The target was an antibiotic biosynthesis monooxygenase from Alphaproteobacteria.

Target sequence: MGIEPRSGPVIVTIEWLIREEDVVEFLKAMAERRRIRRRDGARHWTLLRDLTDPELWVERYDTPTWVEYVRQAQRITQADAEIADRVRALHKGPNPPVVHRMIERETATLPRGLPPQQSRQDGPGHPA

Starting minibinder sequence: DGRARAAYKYLMENYDTITYEELHQVALTRFDLIETIPQSPENVKYFKEIAKHALELMDEFERQ

Computed backbone of the complex, before any changes:
């Protein structure tokens, strides 16, 4: 099942691996990247650092719809690309940054007419 | 870069027949590359053209 143009919000996360020696330069480049992303319609841009692996950083933002996410690619300038390349050059190889694009889903109470799901999830093979 | 060029060629050759779902899969694959490969002027050009075609197909999909 595909995503429709007005589906959203679309949440984007990018996992950056940054050596401690590169953190100052990384933060300088990310200040520029934040400006670029916000200019181009990204909302709630934040930079997060993992509490277990201090080399792991997560850039997170969202757009209202899939259309707005795609429009960011149209707005890229060469100067923006140079900032992206600076950040990428600091990323610890050999694997590229991990990118996730997710769509927000609401949670809900299960409909009351579905009791067998709870039984199967609680009992992994008891016939009784 | 070769995968970006192939995706662009596919879109240009199939613009009139490609579905929104097919375009969505191509766009996802190529937009991951914008975050992960060098942003040469050529690569930026390909990403912008893919985005332009994606937006045109989205407009067409919404008019149905």
């Amino acid at each position: 099942m595909g995503i429709e143009p007005r589906s959203g919000p679309v949440i984007v996360t990018i996992e950056w691996l940054i050596r401690e020696e590169d953190v100052v330069e990384f933060l300088k480049a990310m200040a520029e990247r934040r400006r670029i992303r916000r200019r181009d319609g990204a909302r709630h841009w934040t930079l997060l650092r993992d509490l277990t692996d201090p080399e792991l950083w997560v850039e997170r933002y969202d757009t209202p719809t899939w259309v707005e996410y795609v429009r960011q690619a149209q707005r890229i300038t060469q100067a923006d690309a140079e900032i992206a390349d600076r950040v990428r050059a600091l990323h610890k190889g050999p694997n590229p940054p991990v990118v996730h694009r997710m769509i927000e889903r609401e949670t809900a109470t299960l409909p009351r007419g579905l009791p067998p799901q709870q039984s199967r999830q609680d009992g992994p093979g008891h016939p009784a | 870069d070769g995968r970006a060029r192939a995706a662009y060629k596919y879109l240009m050759e199939n613009y009139d027949t490609i579905t929104y779902e097919e375009l969505h899969q191509v766009a996802l694959t190529r937009f991951d590359l914008i975050e992960t490969i060098p942003q040469s002027p050529e690569n930026v050009k390909y990403f912008k053209e893919i985005a332009k075609h994606a937006l045109e197909l989205m407009d067409e999909f919404e008019r149905q």

All structures here were predicted, and every change in binding was calculated from them rather than measured.

The first variant changed the binder's L to D at position 28, P to E at 38 and A to L at 54, and was predicted to bind worse than the starting design. Neither could be placed reliably on the target, so contacts offered no explanation.

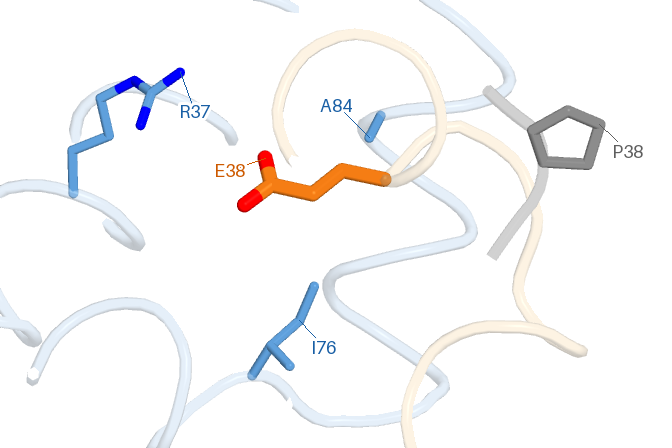
P to E at 38 near target R37, I76 and A84, with the old binder laid onto the new pose (old side chain gray, new orange, target residues blue). Throughout, dashed lines are the polar contacts of just the one model drawn; the text counts only contacts that most of the models share.

Y to L at position 20, F to L at 47 and A to K at 51 were also disfavored by the calculation. The binding mode remained uncertain, and the starting design stayed the baseline.

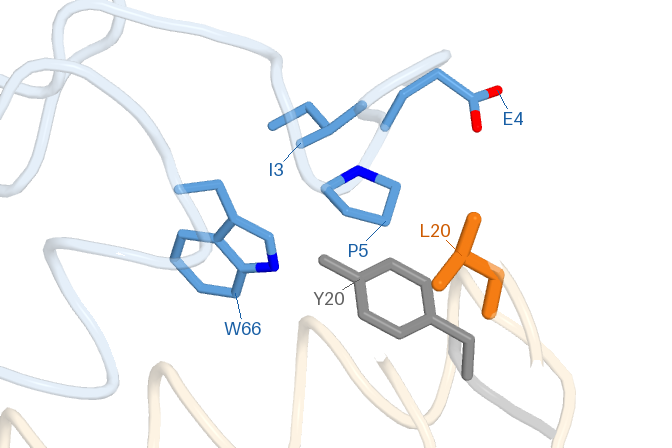
Y to L at 20, with target I3, E4, P5 and W66.

H to F at position 24, A to M at 27 and K to E at 52 gave far better predicted binding and became the baseline. A defined complex emerged, with the binder's second helix laying F24 against target I3 and W66, and M27 against W66 and V70. Binder E52 only grazed target Q74. Covering this nonpolar patch probably helped, although no mutation was tested alone.

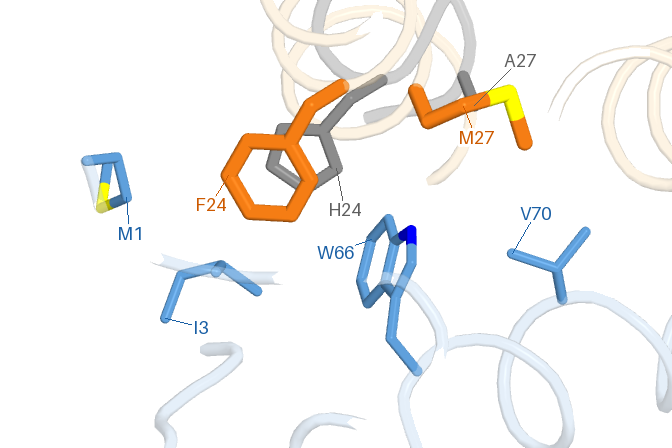
H to F at 24 and A to M at 27, with target M1, I3, W66 and V70.

The calculation disfavored E to D at position 21, T to I at 29 and F to L at 31. The first two positions made little or no contact. The leucine at 31 touched target Y69 and V70 instead of V70 and A73, and binder L28 lost a backbone hydrogen bond to target R101.

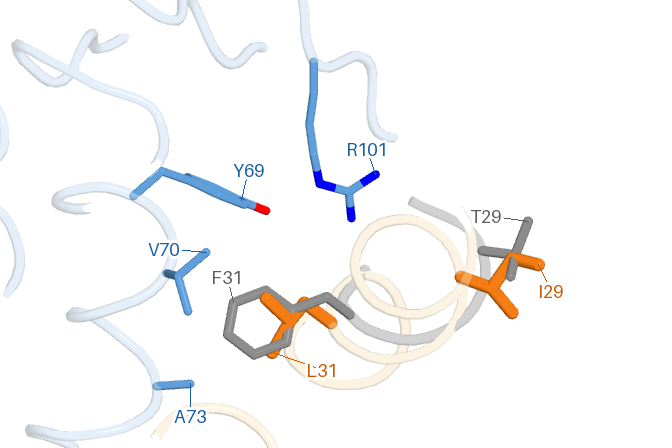
F to L at 31 and T to I at 29, with target Y69, V70, A73 and R101.

With I to L at position 34, A to L at 51 and M to N at 58, predicted binding was far worse, and no reliable complex remained. Binder I34 had rested on target A73 and I76, A51 near A73, and M58 on P5, W66 and V70. A short, polar asparagine was plausibly a poor cover for that last patch.

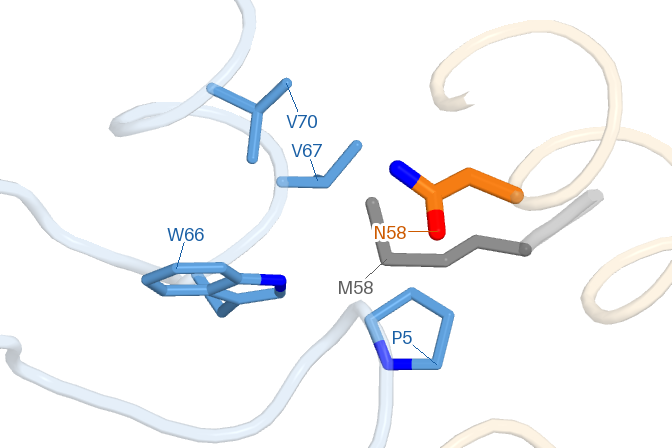
M to N at 58, with target P5, W66, V67 and V70.

V to N at position 44, K to Y at 48 and E to D at 62, all in the third helix, were strongly disfavored and also left the pose undefined. Binder V44 had made only light contact, but K48 had hydrogen-bonded to the backbone of target Q74 and I76, and E62 had formed a salt bridge with target R6. Both interactions may have depended on side-chain reach.

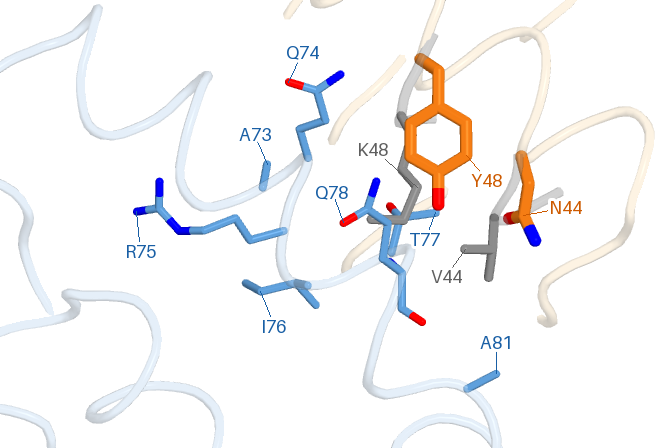
K to Y at 48 and V to N at 44, with target Q74, I76, Q78 and A81.

R to M at position 30, alone, was predicted to bind far better and was carried forward. The arginine had found no lasting partner, whereas methionine lay against target A73. Binder F47 and A51 also gained contact with target I76 and Q74, though some contacts elsewhere were lost. An uncharged side chain apparently suited this nonpolar edge of the interface.

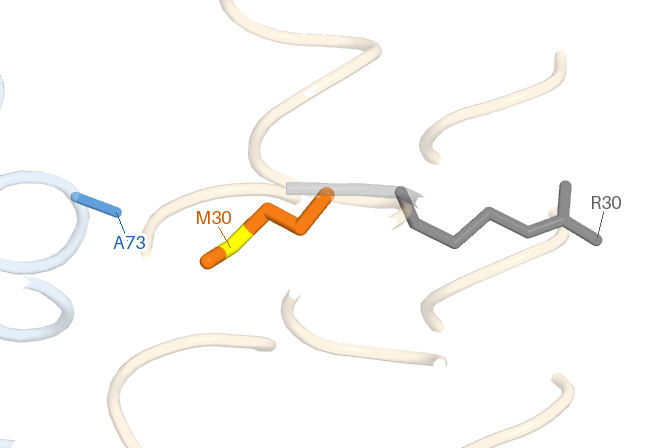
R to M at 30, with target A73.

A to H at position 51 was strongly disfavored by the calculation. The alanine had fitted against target A73 and Q74. Histidine added hydrogen bonds to the backbone of V70 and Q74, but distant binder Y20 lost its hold on target I3. The larger ring may have shifted the whole binder, costing more than its new bonds returned.

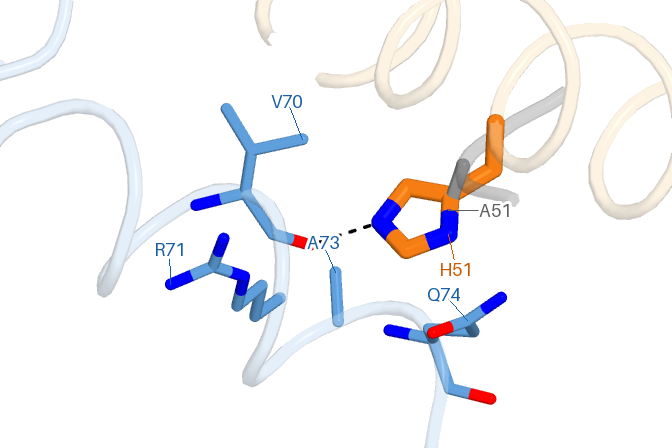
A to H at 51, with target V70, R71, A73 and Q74.

K to E at position 9, M to T at 27 and Q to M at 39 left predicted binding about the same, and the baseline was kept. Position 9 lay outside the interface, and T27 still touched target W66 and V70. Binder M39 kept the backbone hydrogen bond to target D85 and reached I76, but binder E35 lost its salt bridge to target R33. Gains and losses may have cancelled.

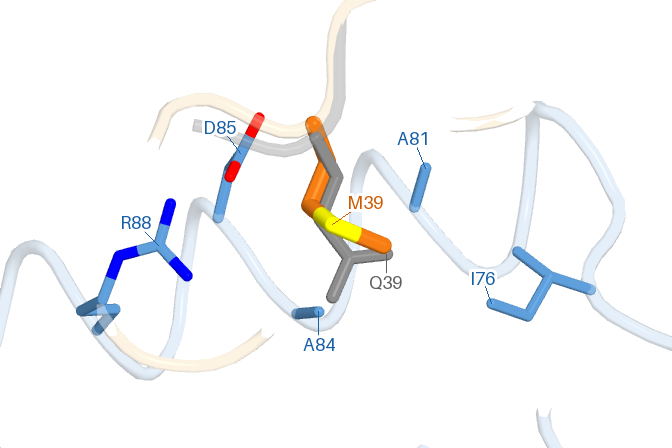
Q to M at 39, with target I76, A81 and D85.

A variant with D to F at position 32, P to N at 41 and M to T at 58 was predicted to bind worse. Phenylalanine gave up the salt bridge to target R101 without finding another partner, and N41 only brushed target Q78. The short T58 reached target P5 but no longer W66, V67 or V70.

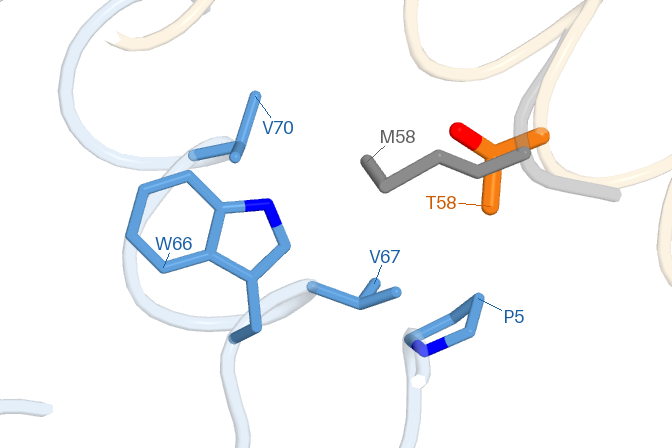
M to T at 58, with target P5, W66, V67 and V70.

F to L at position 24, E to M at 35 and F to K at 47 were disfavored together. Binder M35 traded the salt bridge with target R33 for a nonpolar pocket of I14, W16, P97 and V99. L24 still touched target I3 and W66, but K47 scarcely met I76, and binder Y20 let go of I3. These losses may have masked a useful contact at 35.

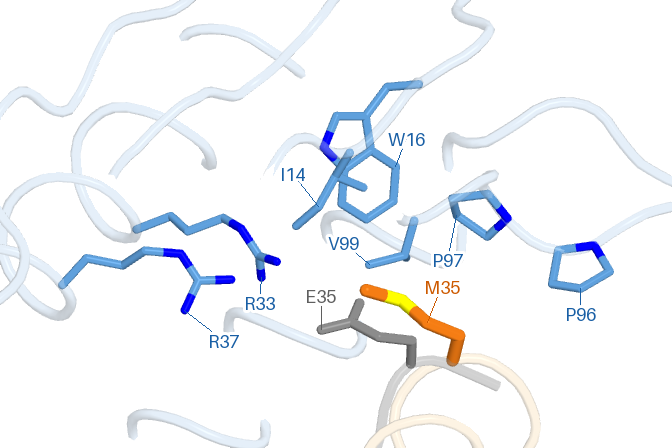
E to M at 35, with target I14, W16, R33, P97 and V99.

Predicted binding was far worse with Y to G at position 20, K to A at 48 and L to V at 55. Each shortened or removed a side chain. The binder lost its hydrogen bonds to the backbone of target I3, Q74 and I76, and V55 no longer reached target V70 or Q74.

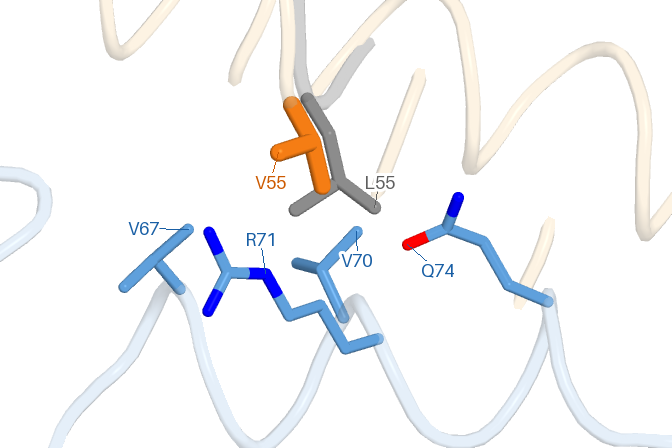
L to V at 55, with target V67, V70, R71 and Q74.

The calculation favored F to W at position 24, F to L at 31 and E to Y at 35, which formed the new baseline. The broader W24 extended its contacts to target M1, while L31 lay on W66 and Y69. Binder Y35 entered the pocket of target I14, W16, P97 and V99 and hydrogen-bonded to R37, with its backbone bonding to R88. Tyrosine's nonpolar ring and polar tip seemed well matched to this site, but the credit could not be divided.

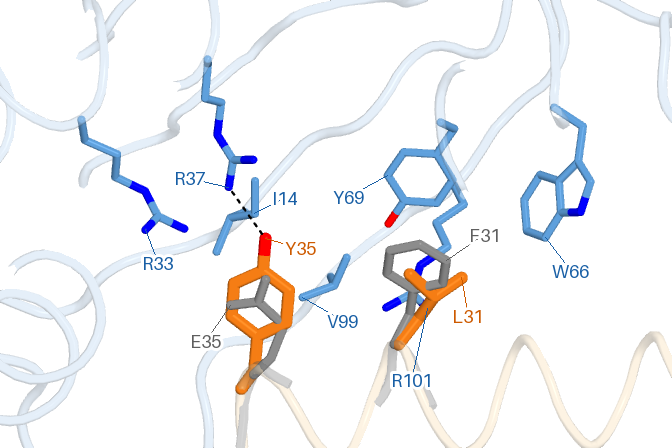
E to Y at 35 and F to L at 31, with target I14, R37, W66, Y69 and V99.

Y to R at position 35, by itself, was predicted to bind far worse. Arginine touched target P96 and V99 and bonded to the backbone of P97, but lost I14, W16 and the hydrogen bonds to R37 and R88. Its positive charge was probably unwelcome in a nonpolar pocket bordered by arginines.

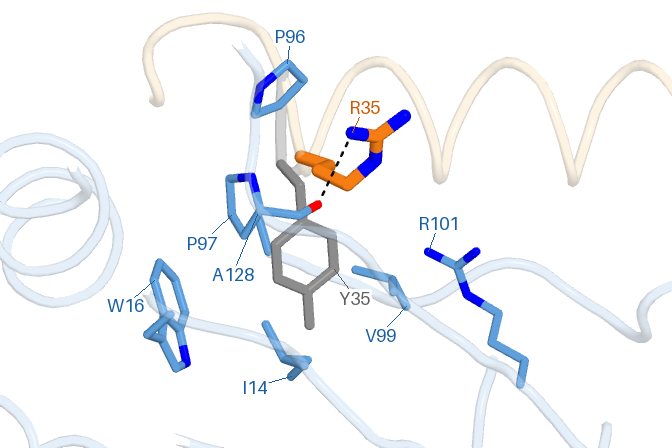
Y to R at 35, with target I14, W16, P96, P97 and V99.

L to N at position 31, Q to Y at 39 and V to P at 44 were strongly disfavored, leaving no dependable pose. The original residues had contacted target W66 and Y69, A81 and D85, and I76, respectively. Asparagine may have suited the aromatic surface poorly, and proline may have disturbed the third helix.

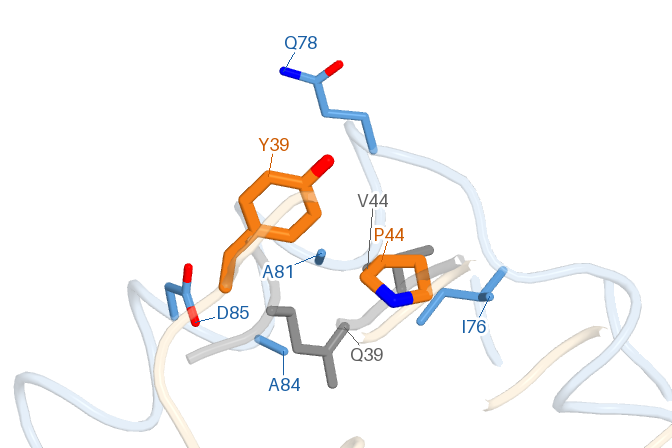
Q to Y at 39 and V to P at 44, with target I76, Q78, A81 and D85.

W to R at position 24, L to F at 31 and Y to E at 35 were predicted to bind far worse. Binder R24 bonded to the backbone of target M1 but left W66, as did F31, which shifted toward V70 and A73. At the pocket, binder E35 retained only V99. Charged residues had replaced aromatic rings at two largely nonpolar sites, a likely cause.

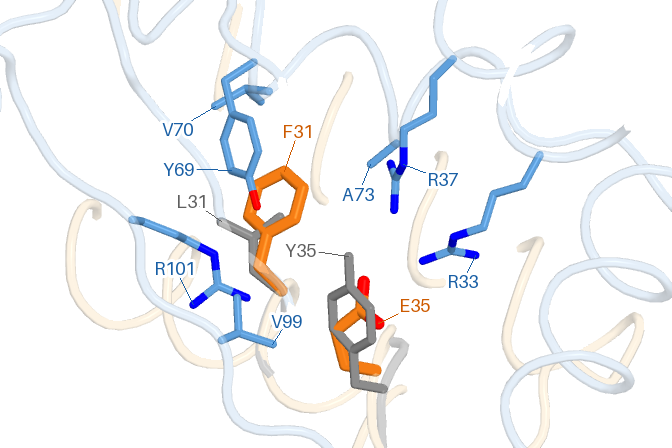
Y to E at 35 and L to F at 31, with target R37, Y69, V70, A73 and V99.

The calculation strongly disfavored Q to Y at position 39, K to E at 48 and L to D at 55, and the complex became uncertain. Unlike lysine, glutamate could not donate hydrogen bonds to the target backbone at Q74 and I76. Aspartate put a charge where leucine had covered target V67 and V70.

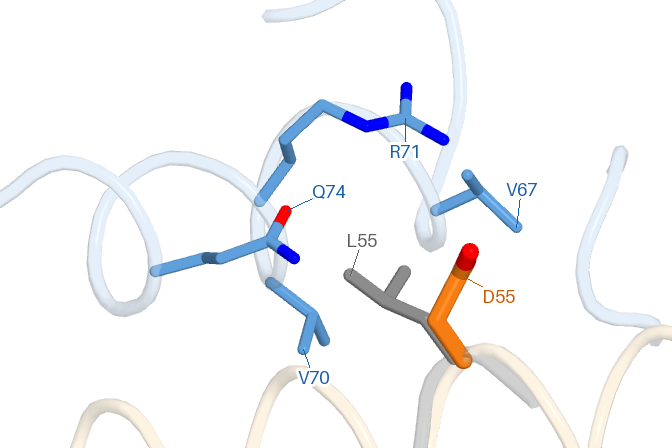
L to D at 55, with the variant laid onto the earlier pose beside target V67, V70, R71 and Q74.

The best design, predicted to bind far better than the start through a confidently modelled interface, carried W24, M27, M30, L31, Y35 and E52.

Final sequence: DGRARAAYKYLMENYDTITYEELWQVMLTMLDLIYTIPQSPENVKYFKEIAEHALELMDEFERQ

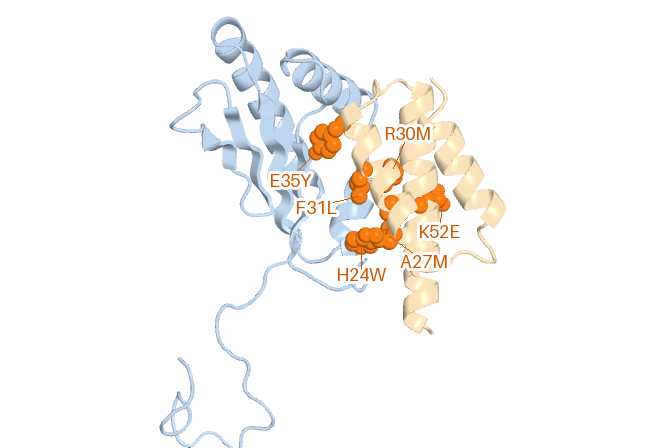
The final complex, with the target pale blue, the binder pale orange and side chains that differ from the start as orange spheres.

The predictions favored a binder that covered the target's nonpolar surface around W66, Y69, V70 and A73, using an aromatic ring at binder position 24 and hydrophobic side chains at 27, 28, 30, 31, 55 and 58. Binder V44 and F47 extended this cover to target I76. Single mutations gave the clearest evidence, supporting methionine over arginine at 30, small alanine over histidine at 51, and tyrosine over arginine at 35, in the pocket by target I14 and W16.

Around this core, the favored design kept hydrogen bonds from binder Y20 and K48 to the target backbone, and salt bridges from binder D32 and E62 to target R101 and R6. Variants that shortened these side chains or those at 55 and 58, crowded position 51, or put charge on the nonpolar patches were disfavored, although most of that evidence came from combined mutations.